Target, a bacterial addiction module toxin (possibly one domain of it): MYQVILEEPVQRQIRKLDPFVQKRLFRALVKLEKNPRAAGTKKLRGINDLYRLRVGDFRVLYQIEDDKLFVLVVALGHRRDIYRF

Starting binder, a nanobody: QVQLQQSGGGLVQAGGSLRLSCAASGRTFSNYAVGWFRQAPGKEREFVGGINWLFDVTTYADSVRGRFTISRDDAKATVYLQMNSLKPEDTAVYYCATGRGSLGESFATGDPIWGQGTQVTVSS

Residues are numbered sequentially along each chain, without antibody numbering. The site combines target strand residues, including Gln3, Val4 and Leu6, with helical residues from Gln11 to Glu33. Its hydrophobic side chains include Leu6, Ile14, Leu25, Phe26 and Leu29, and all three binder CDR loops reach the site. All structures and binding outcomes here are computed, not measured.

## Trial 1: Leu54Ala

Binder Leu54, in CDR2, rests against target Gln11, Ile14 and Arg15. Shortening it to alanine is predicted to diminish binding. The model finds no reliable pose, perhaps because a methyl group cannot replace leucine's fit against this helix.

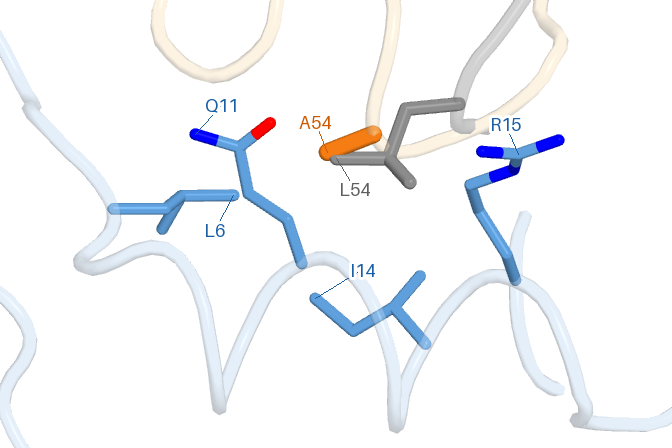
Leu54Ala beside target Gln11, Ile14 and Arg15, with the old side chain gray, the new one orange and target residues blue. The close-ups each come from a single predicted structure, whose polar contacts are dashed; the description keeps to bonds found in a majority of the models.

## Trial 2: Leu54Glu

Glutamate replaces the same leucine, next to target Ile14 and Arg15. The variant scores below the starting design and has no dependable pose. Any attraction to Arg15 apparently fails to repay the lost hydrophobic packing.

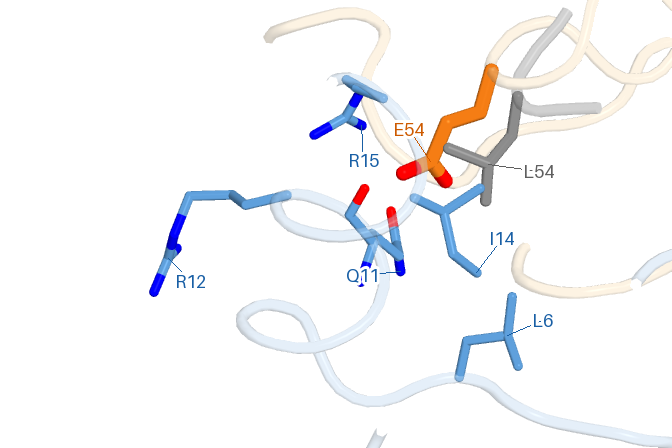
Leu54Glu laid onto the earlier pose, near target Gln11, Arg12, Ile14 and Arg15.

## Trial 3: Ser30Gly

This edit removes the side chain of CDR1 Ser30, which has no consistent target contact. It is predicted to be advantageous, and Gly30 is carried forward. Glycine only grazes target Gln11, and binder Leu103 stops packing against target Glu33. These contacts do not explain the gain, though glycine may let the loop bend more comfortably.

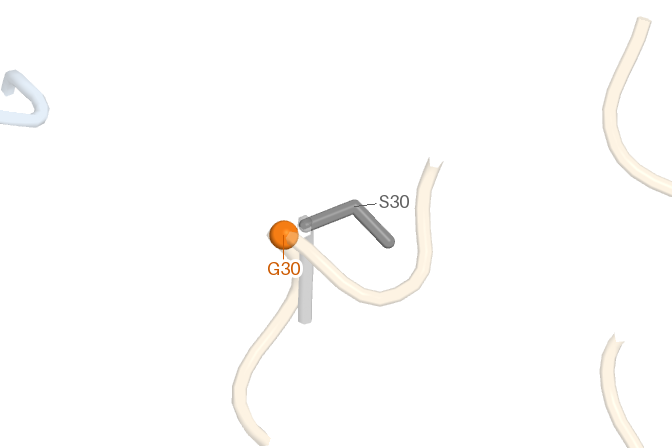
Ser30Gly, with no target residue close enough to draw.

## Trial 4: Phe55Leu

CDR2 Phe55, here changed to leucine, nestles among target Leu6, Ile14, Gln22, Leu25, Phe26 and Leu29. By the model, the variant is much less likely to bind than the best design so far. Its placement is uncertain, suggesting that this pocket needs the ring's size and shape as well as its hydrophobicity.

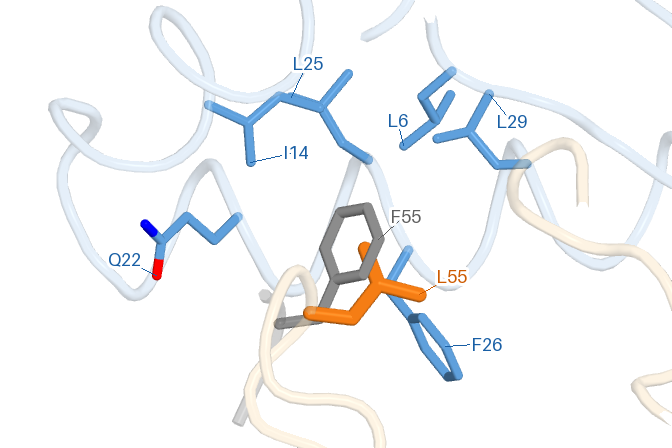
Leu55 of Phe55Leu laid onto the earlier pose, among target Leu6, Ile14, Leu25, Phe26 and Leu29.

## Trial 5: Phe55Asn

Asparagine takes the ring's place in the same target pocket. The edit is predicted to be very damaging. No convincing pose emerges, probably because a small polar amide leaves the hydrophobic pocket underfilled.

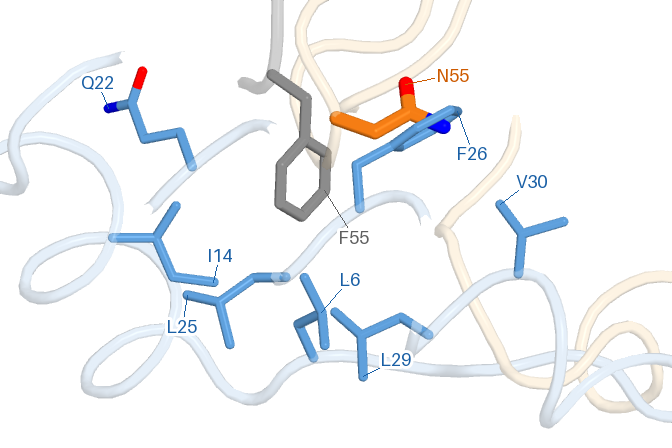
Phe55Asn laid onto the earlier pose, near target Leu6, Ile14, Phe26 and Leu29.

## Trial 6: Gly101Asn

CDR3 Gly101, which brushes target Gln3, Val4 and Glu33, becomes asparagine. The edit is predicted to be tolerated, with about the same outcome, and is not kept. The pose shifts and Asn101 finds no lasting contact, so the amide seems to add little.

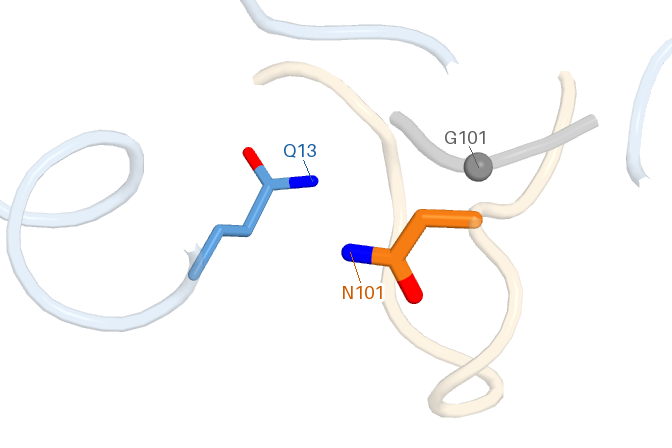
Gly101Asn near target Gln13, with the old binder laid onto the new pose.

## Trial 7: Leu54Lys

Lysine replaces the leucine lying on target Gln11, Ile14 and Arg15. This variant is predicted to bind far more weakly and cannot be placed reliably. Losing leucine's fit while adding a positive charge near Arg15 is a plausible cause.

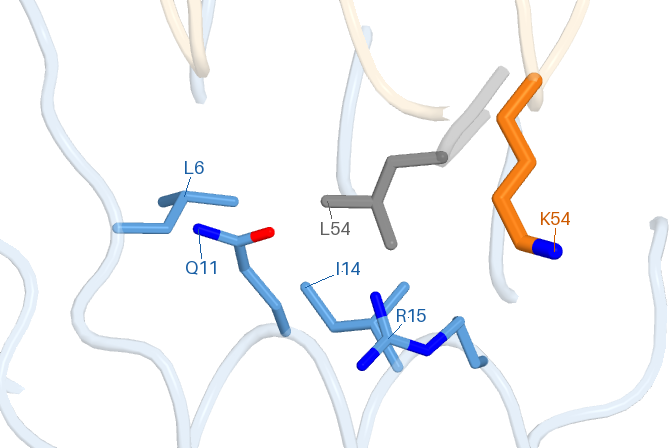
Leu54Lys beside target Gln11, Ile14 and Arg15.

## Trial 8: Asn31Arg

CDR1 Asn31 has no regular partner on the target and is exchanged for arginine. The result scores far below the best design so far. With no trustworthy pose and no original contact to lose, the contacts offer no explanation.

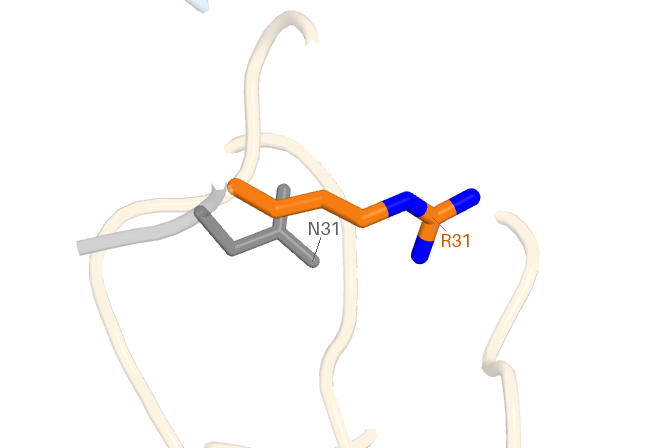
Asn31Arg, with no target residue near enough to be shown.

## Trial 9: Phe55Lys

Lysine stands in for the ring that contacts target Leu6, Phe26 and their neighbours. The edit is predicted to diminish binding sharply, and the pose is unresolved. A flexible, charged chain presumably cannot fill the pocket as phenylalanine does.

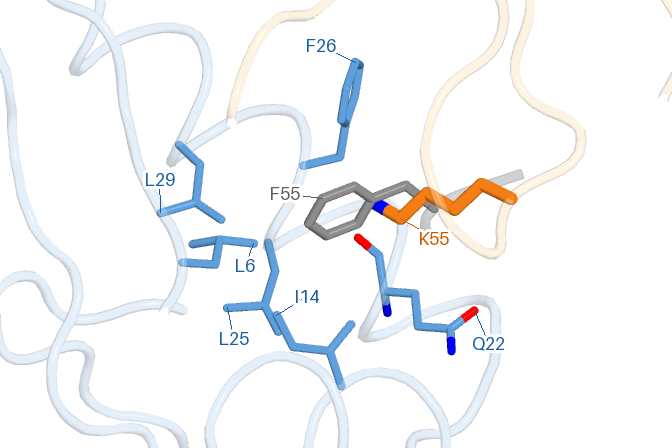
Phe55Lys laid onto the earlier pose, among target Leu6, Ile14, Phe26 and Leu29.

## Trial 10: Leu54Tyr

Tyrosine puts a ring where leucine meets target Gln11, Ile14 and Arg15. The model rates this variant much less likely to bind and gives it no firm pose. Smaller, charged and aromatic replacements all lose ground, which suggests a need for leucine's particular aliphatic shape.

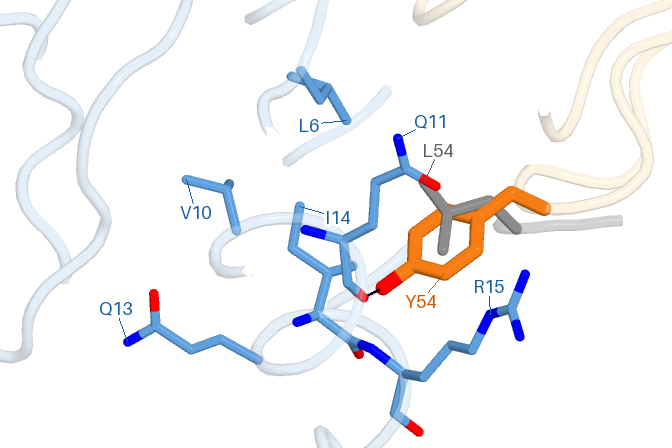
Leu54Tyr near target Val10, Gln11, Ile14 and Arg15.

## Trial 11: Tyr32Arg

CDR1 Tyr32, which leans on target Leu6 and Gln11, becomes arginine. The change is predicted to be highly damaging. No reliable pose remains, and a long cation may be poorly suited to a spot near target Leu6 and Arg15.

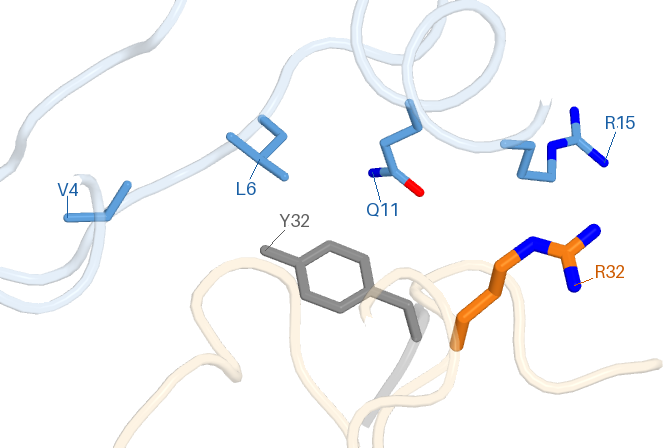
Tyr32Arg beside target Val4, Leu6, Gln11 and Arg15.

## Trial 12: Tyr32Phe

Phenylalanine removes only the hydroxyl from the ring touching target Leu6 and Gln11. The variant is predicted to bind more weakly. Phe32 keeps both contacts, so they do not account for the drop, but an uncharged polar group may be useful here.

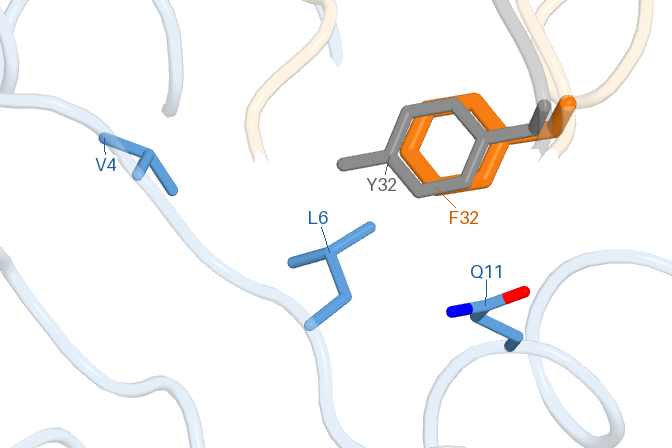
Tyr32Phe beside target Val4, Leu6 and Gln11.

## Trial 13: Asp56Glu

CDR2 Asp56, without a stable target contact in this design, is lengthened to glutamate. Though the charge is unchanged, the variant scores far below the best design so far. Its pose is uncertain and the contacts give no reason; the loop may depend on aspartate's shorter reach.

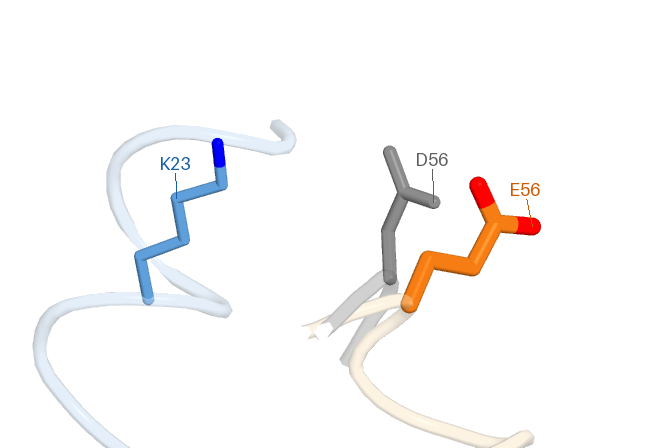
Asp56Glu near target Lys23.

## Trial 14: Tyr32Asn

A small amide replaces the tyrosine ring on target Leu6 and Gln11. This is predicted to boost binding, and Asn32 joins Gly30 in the best design so far. Asn32 gives up the Leu6 contact but hydrogen-bonds to Gln11. In CDR3, Leu103 gains packing on target Val30 and Glu33, and Ser106 on Glu33. A neutral polar partner for Gln11 seems to matter more than a ring, consistent with the arginine and phenylalanine results.

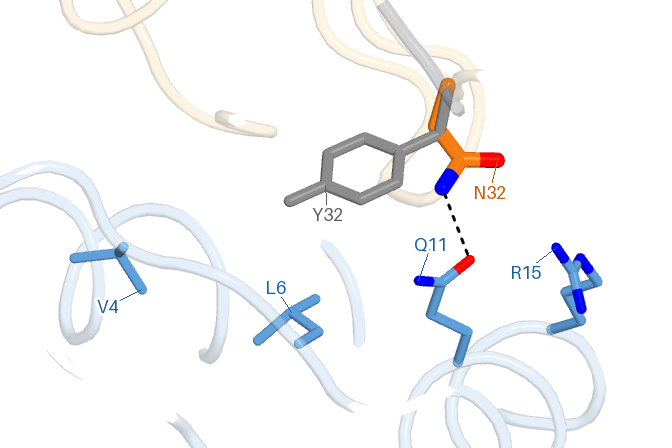
Tyr32Asn beside target Val4, Leu6, Gln11 and Arg15.

## Trial 15: Gly104Asp

CDR3 Gly104, in light contact with target Phe26 and Glu33, becomes aspartate. By the model, this variant is less likely to bind. The new carboxylate sits near Glu33, and binder Ser106 loses its packing on that residue. Repulsion between the negative charges is the likely cause.

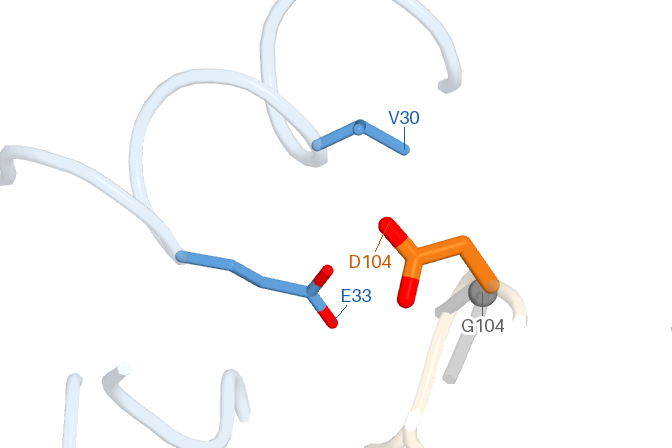
Gly104Asp near target Val30 and Glu33.

## Trial 16: Ser102Ile

Isoleucine replaces CDR3 Ser102, which sits against target Leu6. The variant is predicted to bind more tightly, and Ile102 is kept. It packs against target Val4, Leu6, Phe26 and Leu29 and forms a backbone-to-backbone hydrogen bond with Val4. Binder Arg100 gains contact with target Ile5, while binder Leu103 lets go of Val4, Leu29 and Val30. The branched side chain probably fills this hydrophobic patch while favoring an extended backbone that can pair with the target strand.

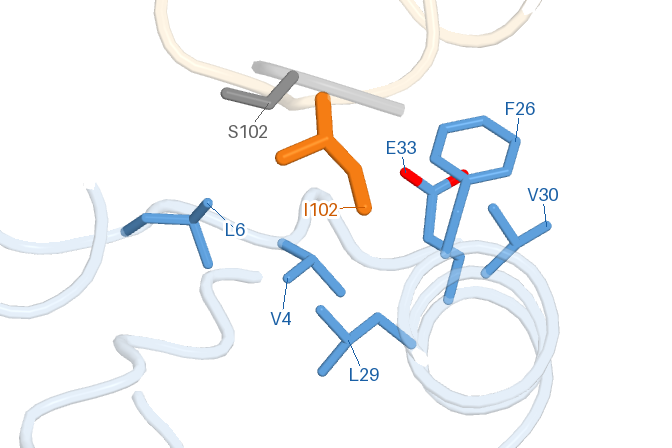
Ser102Ile among target Val4, Leu6, Phe26 and Leu29.

## Trial 17: Ile102Tyr

Tyrosine replaces the isoleucine set against target Val4, Leu6, Phe26 and Leu29. The edit is predicted to be damaging and is not kept. Tyr102 holds no persistent contact, and the backbone bond disappears. Binder Leu103 returns to Val4 and Leu29, while binder Asp56 loses a salt bridge that the best design so far makes with target Lys23. The ring is probably too bulky for isoleucine's space.

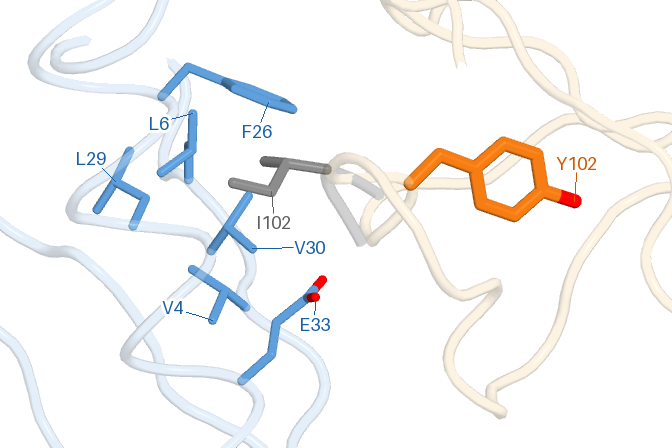
Ile102Tyr near target Val4, Leu6, Phe26 and Leu29.

## What the target wants

The best design overall carries Ser30Gly, Tyr32Asn and Ser102Ile. It scores far above the starting design, and its interface is predicted with confidence.

Final sequence: QVQLQQSGGGLVQAGGSLRLSCAASGRTFGNNAVGWFRQAPGKEREFVGGINWLFDVTTYADSVRGRFTISRDDAKATVYLQMNSLKPEDTAVYYCATGRGILGESFATGDPIWGQGTQVTVSS

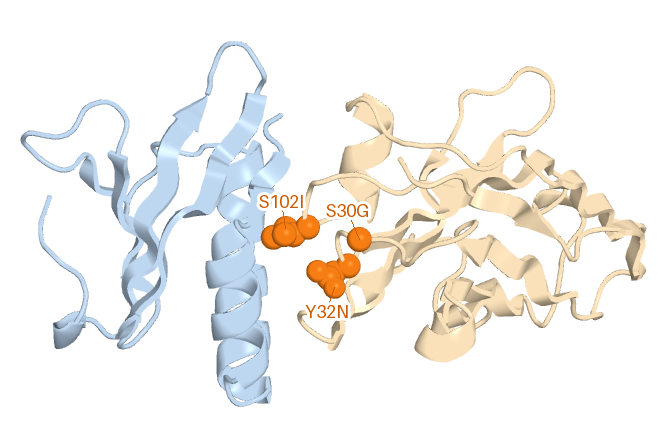
The final complex, with the target pale blue, the binder pale orange and side chains that differ from the start as orange spheres.

The predictions favor a closely fitted hydrophobic core on the binder: phenylalanine at 55 in the pocket around target Leu6, Ile14 and Phe26, leucine at 54 against the Gln11–Arg15 helix, and isoleucine at 102 with its backbone bonded to target Val4.

Around that core, they favor glycine at 30 and short polar side chains, with Asn32 bonding to target Gln11 and Asp56 pairing with target Lys23. Binder Asn52 and Val57 also cover target Phe26, Arg100 lies on Ile5, and Leu103 and Ser106 meet Glu33, although no trial edits these positions.

The predictions argue against shrinking or charging binder positions 54 and 55, tyrosine at 54 or 102, arginine at 31 or 32, phenylalanine at 32, lengthening Asp56, and a negative charge at 104 beside target Glu33.